Editing an antibody Fv against an Actinomycetota RidA family protein

Target, a RidA family protein from Actinomycetota: MVQPAGHYELYTTEQGWVFVSGQTGEDGDRLAPDLSAQTAQAIRNIATILEGAGASLEDVKKTTCFLANIDDFAEFNAAYARGMGTAKPARSTVGVAGLPDGALVEIEAWAFLRQ

Starting Fv, with VH and VL each numbered sequentially: VH: EVKLEESGGGLVQPGGSMKLSCATSGFPFGLYLMDWVRQSPEKGLEWVAEIRTPYKGGATYYAESVKGRFTISRDDSKRRVYLQMNTLRAEDTGIYYCTGSKNKSTGLEYWGQGTLVTVSA VL: DVVMTQTPLSLPVSLGNQASISCRSSQSLVDSFGVIYLHWYLQKPGQSPKLLIYKGSERASGVPDRFSGSGSGTDFTLKISRVEAEDLGVYFCSQSFDRPRTFGSGTKLEIK

Modelled complex:
Amino acid sequence: MVQPAGHYELYTTEQGWVFVSGQTGEDGDRLAPDLSAQTAQAIRNIATILEGAGASLEDVKKTTCFLANIDDFAEFNAAYARGMGTAKPARSTVGVAGLPDGALVEIEAWAFLRQ
Amino acid sequence: EVKLEESGGGLVQPGGSMKLSCATSGFPFGLYLMDWVRQSPEKGLEWVAEIRTPYKGGATYYAESVKGRFTISRDDSKRRVYLQMNTLRAEDTGIYYCTGSKNKSTGLEYWGQGTLVTVSA
Amino acid sequence: DVVMTQTPLSLPVSLGNQASISCRSSQSLVDSFGVIYLHWYLQKPGQSPKLLIYKGSERASGVPDRFSGSGSGTDFTLKISRVEAEDLGVYFCSQSFDRPRTFGSGTKLEIK
């Protein structure tokens, strides 16, 4: 997963909500080789963070997905669907001017814990 | 067009100090790692220092041979990289290149022309 | 530190012929994703080094397809299929798998 490198937390919680910071396709200091692999890794990072908060991908209600190149949407969408499995939250996907360290995708998530 | 231009080299006595500067343009500087690499006939190409982007906390890393004596820094508003060199030694003599890369897997994508540093009594 | 060993140190070649340069690392340069952290640079006479190949086999922008990189693990090869006069210079392999980033000693390509 990608550890915080600035003035923010890996995740925060409020009244059942879990707010997950944006995750790229890095595992430690190694970046996955392509968009599909980075999308898969970003989702695994989110799942790992959610597990630490007592949640899972099934608890995600919203994602925002940032693409370095919006023309990659079809490849991103296929990898995203595979990584999310049965979880199907509301989603925004946008192209951005750039992502750090050559990342092709970044995903943030909002989850809600039942109870 | 990508440009990297080093300056500030010259002749300096052992124990002296020198600050190198690298002016950059033509690429998204704020998203790039920047490195200094030096070259000498005796040691060939030798990595000196790396500075990461502010997005990654601006972390710095140094070759063991320069740790504690050299400081790399960047000014993203001016698109510049610096190398402050203190307590210079004869073995620090060489051509110093400013370099940039997106990440460690892409190699050093951009190189300046180099600036010569000569440390001689 | 990762030691990079290049052979040969000098490579005379006739124009139009193939050239092959070997680079060996003291440890694997491949991460758990399968990404290869081995790069090739060309330094033409009087110029700074320029990136030629990255990730073992990917050509940098503007590099002709007569240049190819191959290998994995600890053994890597740069091939030039049809050497041209503009290919003269010193070729360096380099690793970025671990800090410090390290370079081979170089292979000087010379025209016979």
């Amino acid at each position: 997963m990608v550890q915080p490198a600035g003035h923010y937390e890996l995740y925060t919680t409020e009244q059942g909500w879990v707010f997950v910071s944006g995750q790229t396709g890095e595992d430690g200091d190694r970046l996955a080789p392509d968009l599909s692999a980075q999308t898969a890794q970003a989702i695994r990072n989110i799942a790992t963070i959610l597990e630490g908060a007592g949640a899972s991908l099934e608890d995600v209600k919203k994602t925002t997905c940032f693409l370095a190149n919006i023309d990659d949407f079809a490849e991103f969408n296929a990898a995203y669907a595979r990584g999310m499995g049965t979880a199907k939250p509301a989603r925004s996907t946008v192209g951005v001017a750039g992502l750090p360290d050559g990342a092709l995708v970044e995903i943030e998530a909002w989850a809600f814990l039942r109870q | 067009e990508v440009k990297l231009e080093e300056s500030g080299g010259g002749l300096v006595q052992p124990g002296g100090s020198m600050k190198l500067s690298c002016a950059t343009s033509g690429f998204p500087f704020g998203l790039y790692l920047m490195d200094w690499v030096r070259q000498s006939p005796e040691k060939g190409l030798e990595w000196v220092a790396e500075i990461r982007t502010p997005y990654k906390g601006g972390a710095t890393y140094y070759a063991e041979s320069v740790k504690g004596r050299f400081t790399i820094s960047r000014d993203d508003s001016k698109r510049r990289v610096y190398l402050q060199m203190n307590t210079l030694r004869a073995e620090d003599t060489g051509i110093y290149y400013c370099t940039g890369s997106k990440n460690k897997s892409t190699g050093l994508e951009y190189w300046g022309q180099g600036t010569l540093v000569t440390v001689s009594a | 530190d990762v030691v990079m060993t290049q052979t040969p140190l000098s490579l005379p070649v006739s124009l139009g012929n193939q050239a092959s340069i070997s680079c060996r690392s003291s440890q694997s340069l491949v991460d758990s994703f399968g990404v290869i952290y081995l790069h090739w640079y060309l330094q033409k006479p009087g110029q700074s080094p320029k990136l030629l190949i990255y990730k073992g086999s990917e050509r940098a922008s503007g590099v002709p397809d007569r240049f190819s990189g191959s290998g994995s693990g600890t053994d890597f090869t740069l091939k030039i299929s049809r050497v041209e006069a503009e290919d003269l210079g010193v070729y360096f392999c380099s690793q970025s798998f671990d800090r410090p980033r390290t370079f081979g000693s170089g292979t000087k390509l010379e025209i016979k």

Every structure and change in binding described here is a computed prediction, and none comes from an experiment.

Trial 1. VL F33Y/F97L comes out far behind the starting design in the prediction. In the incumbent, VL F33 in CDR-L1 lies against target D27, R30, L31, A32, P33 and Q41. VL F97 in CDR-L3 rests against target R30 and hydrogen-bonds to it through the backbone. The edits add a hydroxyl to one ring and remove the other, but the variant cannot be placed reliably, so its contacts offer no explanation.

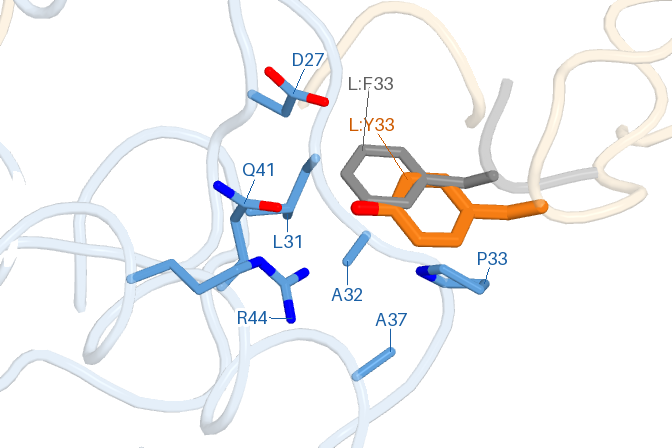
VL F33Y near target D27, L31, A32, P33 and Q41, with the old side chain gray, the new one orange and target residues blue. Here and below, any dashes link polar atoms that lie close in one sampled model; the text goes by what most predictions agree on, which may be fewer bonds.

Trial 2. With VL F33Q/F97Y, predicted binding is greatly reduced. VL Q33 keeps only target A32 and P33 from the patch that phenylalanine covers. VL Y97 preserves both interactions with target R30, and VL R99 gains a salt bridge to target D29. The likelier cause is the exchange of a broad nonpolar ring for a flexible amide at VL 33, though the edits are not separated.

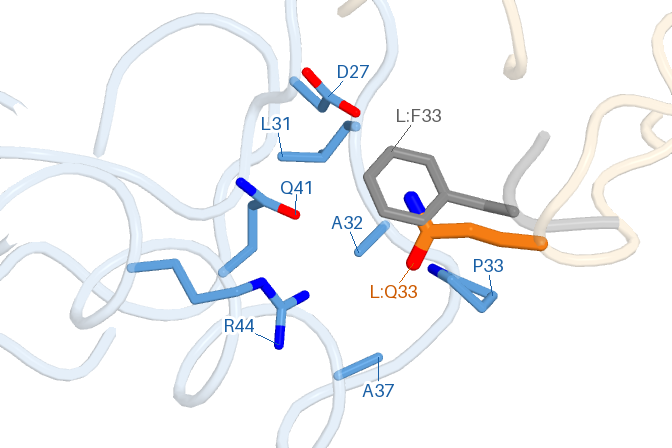
VL F33Q near target D27, L31, A32, P33 and Q41.

Trial 3. VH Y55M with VL F33I falls far behind in the prediction. VH Y55 in CDR-H2 sits against target P100, a common pairing of aromatic and proline rings. Methionine and isoleucine are hydrophobic, but neither offers a flat face. No dependable complex emerges, so the loss cannot be assigned to either site.

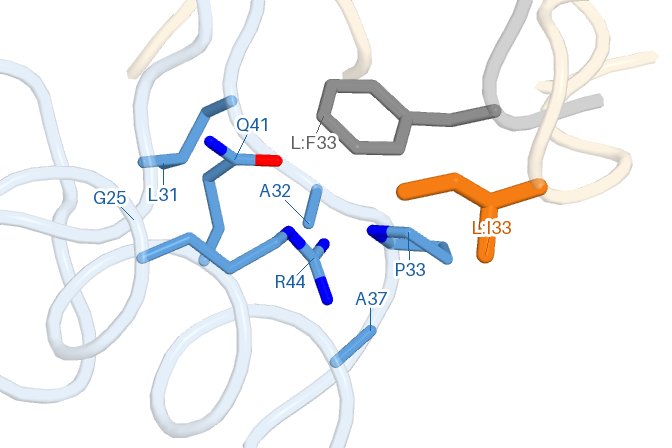
VL F33I near target L31, A32, P33 and Q41.

Trial 4. VH Y55F/K102E comes out ahead in the prediction and becomes the incumbent. VH F55 keeps the contact with target P100 without the hydroxyl. In CDR-H3, VH K102 leans on target G102, whereas E102 forms a hydrogen bond with it, backbone to backbone. Neighboring VH N103 loses its packing against target D101. The new bond does not use the glutamate's charge and may reflect a shift of the loop. Either edit could supply the gain.

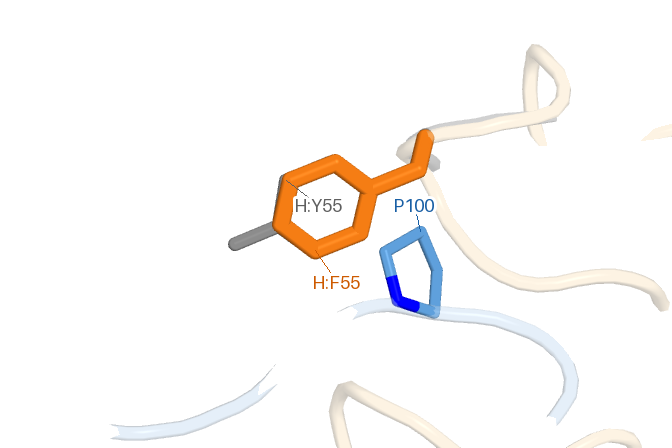
VH Y55F beside target P100.

Trial 5. Predicted binding drops sharply with VH R52K/E102Y. The incumbent pairs VH R52 in CDR-H2 with target D101 in a salt bridge. Lysine keeps the charge but lacks arginine's reach and forked hydrogen-bonding group, while tyrosine adds bulk where VH E102 bonds to the backbone of target G102. The modelled arrangement is too uncertain to show which matters.

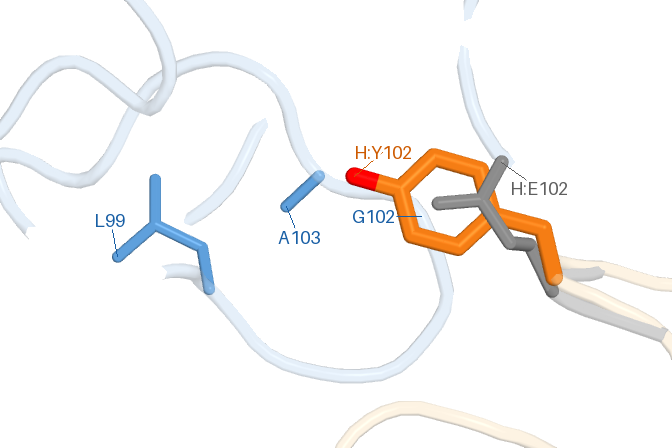
VH E102Y near target L99, G102 and A103.

Trial 6. VH L33A/R52K/E102K with VL Y37R leaves predicted binding much reduced. VH A33 loses leucine's faint contact with target D101, and VH K52 pairs with target D29 instead of D101. VH K102 only grazes target D101 and G102, without the backbone bond. VL R37 still lies against target R30, as tyrosine does, but brings like charges together. VL R99 gains a salt bridge to target D29, and VH K104 moves away from target R30. Both the new repulsion and the loosened hold on target D101 are plausible costs.

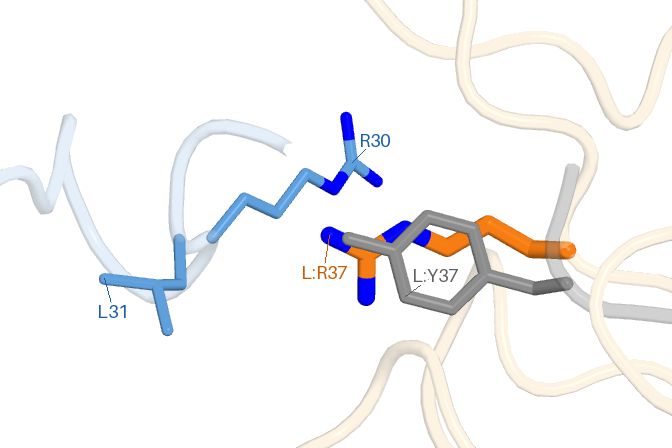
VL Y37R beside target R30 and L31.

Trial 7. VH P28Q/P54A improves predicted binding and is carried forward. Neither proline makes a lasting target contact. VH Q28 in CDR-H1 now hydrogen-bonds to the backbone of target A97, and VH A54 in CDR-H2 brushes target A5. VH R52 adds a salt bridge to target D29, while VH K56 loses one to target D101. An amide suits exposed backbone, and removing prolines may let the loops settle differently, but the gain belongs to the pair.

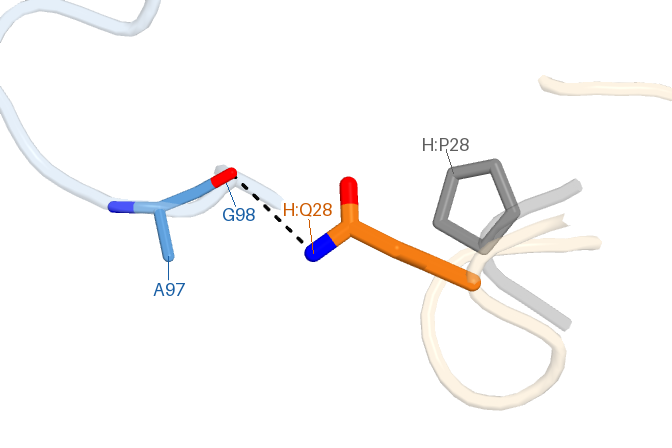
VH P28Q near target A97 and G98.

Trial 8. VL K55Y/S96Q comes out far behind in the prediction. At VL 55 in CDR-L2, lysine's light touch on target P33 disappears, while VL Q96 in CDR-L3 just reaches target R30, which serine does not. Further away, VH L31 loses target L99, VH R52 loses target D29 and VH N103 loses target L31. VH K56 regains its salt bridge to target D101, and VH K104 settles against target D29. The larger side chains may shift the whole Fv, though these mixed changes do not clearly explain so large a loss.

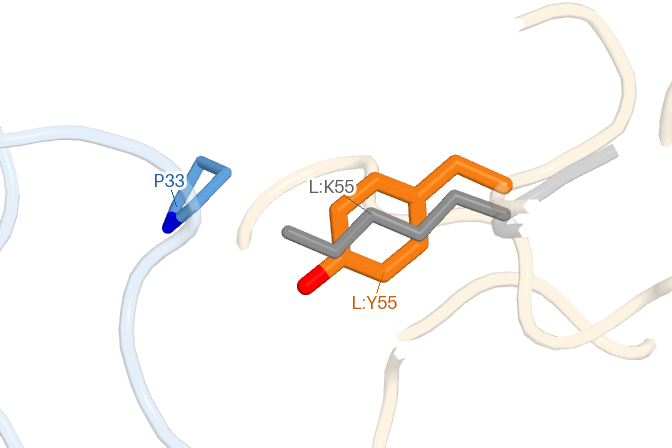
VL K55Y near target P33.

Trial 9. Predicted binding is reduced by VH E102K/N103K. VH K102 keeps the backbone bond to target G102. VH K103 also lies against that glycine, giving up asparagine's contact with target L31 and its hydrogen bond to the backbone of target D101. VH R52 and K104 both lose their salt bridges to target D29, and VH L31 leaves target P100. Added positive charge does not pay off beside these acidic loops, perhaps because the short amide at VH 103 helps position CDR-H3.

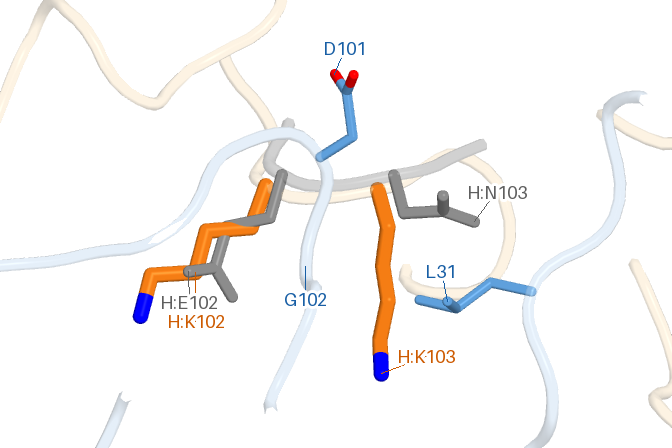
VH E102K/N103K near target L31, D101 and G102.

Trial 10. VL G56A/F97Y leaves predicted binding essentially unchanged, and the incumbent stays. VL 56 makes no sustained target contact as either residue. VL Y97 reproduces phenylalanine's packing and backbone bond with target R30, and VH T53 picks up a hydrogen bond to target D101. Tyrosine thus appears tolerated at VL 97, which strengthens the case against VL F33Q in trial 2.

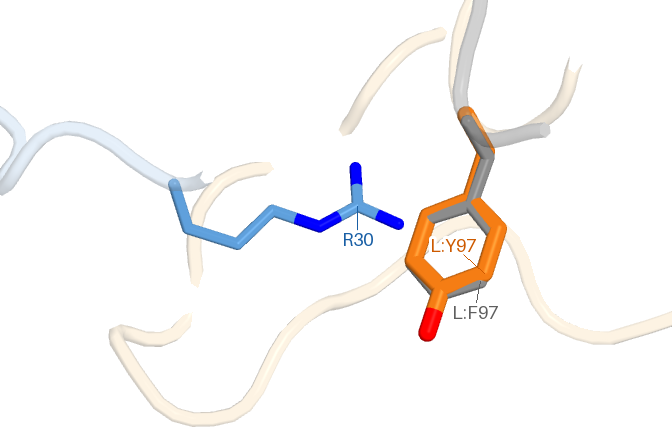
VL F97Y beside target R30.

Trial 11. For VL V35Y/S96D, the prediction shows a large loss. VL V35 in CDR-L1 makes a compact nonpolar contact with target P33, and VL S96 has no regular partner on the target. Tyrosine could crowd the first site, and aspartate could be hard to accommodate at the second. Without a trustworthy model of the complex, both remain guesses.

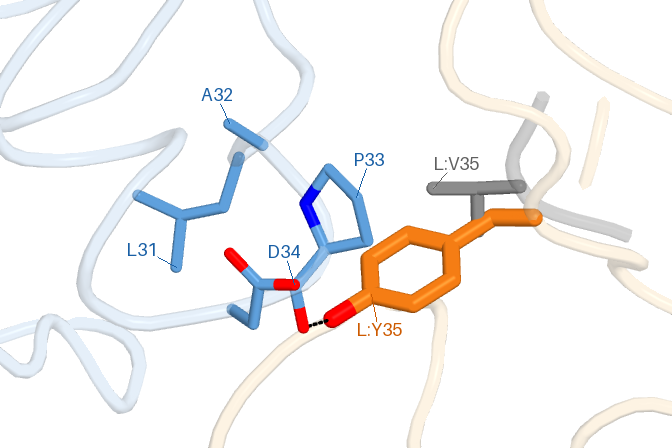
VL V35Y near target L31, A32, P33 and D34.

Trial 12. VH L31Y with VL F97Q greatly reduces predicted binding. VH L31 in CDR-H1 fits along target G98, L99 and P100, where tyrosine would need more room. Glutamine at VL 97 removes the ring beside target R30. The variant finds no well-defined position on the target, leaving the cause open.

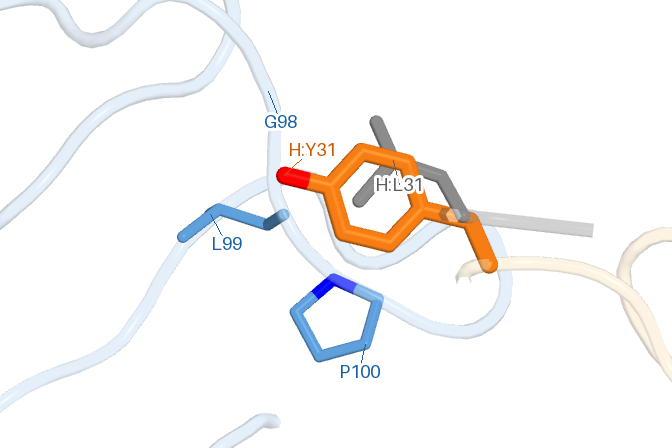
VH L31Y near target G98, L99 and P100.

Trial 13. VH F55M with VL V35H lands far behind the incumbent in the prediction. Both original residues meet target prolines, VH F55 at P100 and VL V35 at P33. The edits trade a ring for a flexible chain and a small nonpolar group for a polar ring, and no reliable placement results. Methionine at VH 55 has now featured in two large losses, each time with a second edit.

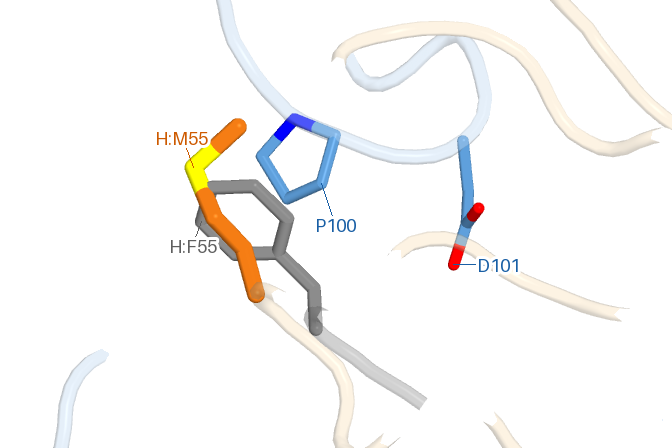
VH F55M near target P100 and D101.

Trial 14. Predicted binding holds about level with VH K104A/L108F, and the edits are not kept. VH K104 in CDR-H3 forms a salt bridge with target D29 but also lies against positively charged target R30. Alanine removes both interactions, and VH 108 stays clear of the target before and after. The salt bridges from VH R52 to target D29 and from VL D98 to target R30 also go. Relief of repulsion may offset the lost attraction.

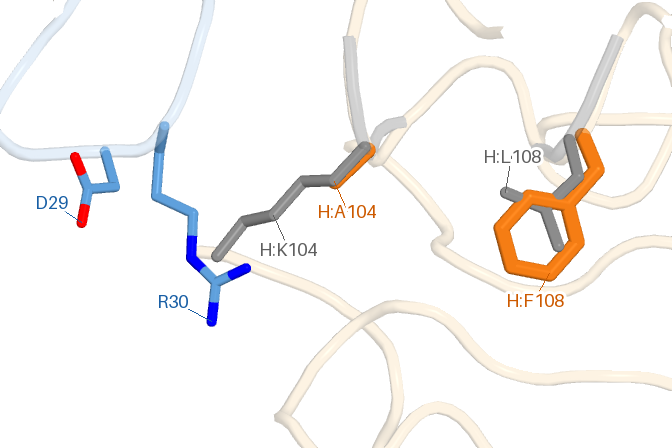
VH K104A/L108F, shown with target D29 and R30.

Trial 15. VH A54V/E102R comes out roughly even in the prediction, so the incumbent stands. VH V54 loses the marginal contact with target A5. VH R102 keeps the backbone bond to target G102, rests against it and adds a hydrogen bond to the backbone of target L99, while VH L31 loses target P100. This tolerance of charge reversal suggests that VH 102 need not be acidic, and makes VH N103K the likelier cost in trial 9.

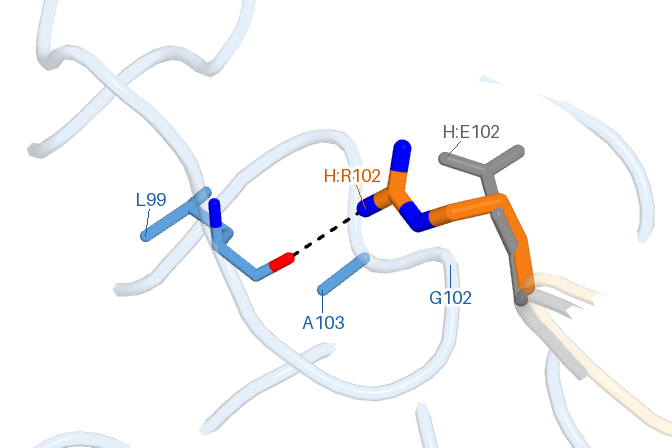
VH E102R near target L99, G102 and A103.

Trial 16. With VH T53N/K104F and VL F97Y/R101K, predicted binding is improved, and this design becomes the incumbent. VH N53 hydrogen-bonds to target D101, which threonine only skims. VH F104 rests against target D29, giving up the salt bridge but ending the repulsion with target R30. VL Y97 keeps its interactions with target R30, and VL 101 remains out of contact. At target D101, VH L31 gains a bond between backbones and VH K56 exchanges packing for a salt bridge. VH E102 trades its bond to target G102 for packing, and VH N103 leaves target L31. Richer bonding around target D101 and less repulsion could explain the gain, but no edit is isolated.

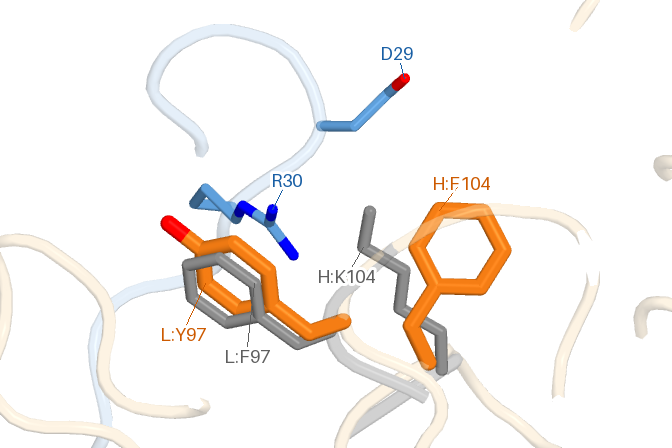
VH K104F and VL F97Y near target D29 and R30.

Trial 17. VL F33Y/Y97E comes out behind in the prediction. VL Y33 still covers target R30 through P33 and hydrogen-bonds to target Q41, but loses target D27. VL E97 keeps the backbone bond to target R30 and replaces ring packing with a salt bridge, while VL D31 loses contact with that arginine. The new polar bonds apparently fail to repay the lost packing, perhaps because they compete with water.

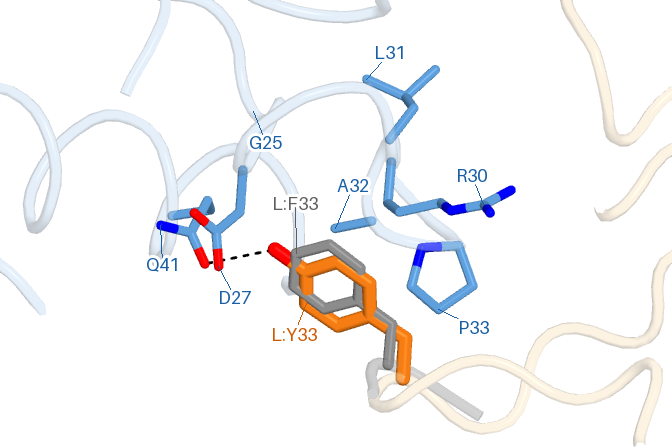
VL F33Y near target D27, R30, L31, A32, P33 and Q41.

The best design is that of trial 16, far ahead of the start in predicted binding. It carries VH P28Q/T53N/P54A/Y55F/K102E/K104F and VL F97Y/R101K.

Final Fv: VH: EVKLEESGGGLVQPGGSMKLSCATSGFQFGLYLMDWVRQSPEKGLEWVAEIRNAFKGGATYYAESVKGRFTISRDDSKRRVYLQMNTLRAEDTGIYYCTGSENFSTGLEYWGQGTLVTVSA VL: DVVMTQTPLSLPVSLGNQASISCRSSQSLVDSFGVIYLHWYLQKPGQSPKLLIYKGSERASGVPDRFSGSGSGTDFTLKISRVEAEDLGVYFCSQSYDRPKTFGSGTKLEIK

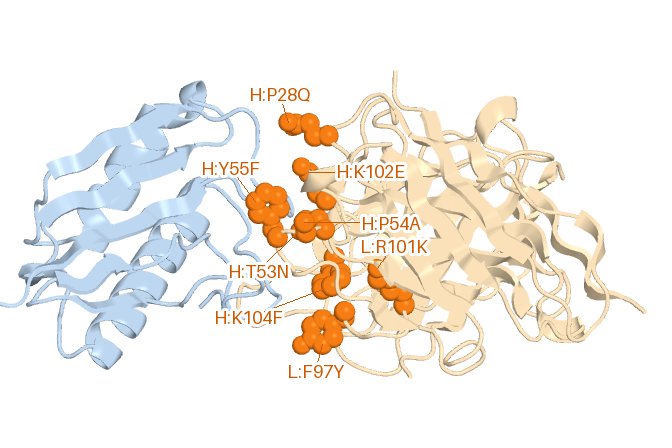
The final complex, with the target pale blue, the binder pale orange and side chains that differ from the start as orange spheres.

The predictions favor a binder that holds two target loops, although edits always come in groups and preferences at single positions are inferred. On target D27 to P33, they favor phenylalanine at VL 33, a compact valine at VL 35 against P33, and aromatic rings at VL 37 and VL 97 against R30. An uncharged VH 104 suits the spot where target D29 and R30 sit together.

On target A97 to G102, they favor glutamine at VH 28 for backbone bonding, leucine at VH 31 and an aromatic ring at VH 55 against P100. Target D101 is best surrounded by positive charges, VH R52 and K56, and amides, VH N53 and N103. Those charges also pair with target D29 and E26, respectively. VH 102 appears to accept either charge.

The changes to avoid are those that accompany predicted losses: replacing VL F33, removing the ring at VH 55 or VL 97, putting lysine at VH 52 or VH 103, enlarging VH L31, VL V35 or VL S96, and placing arginine at VL 37 beside target R30.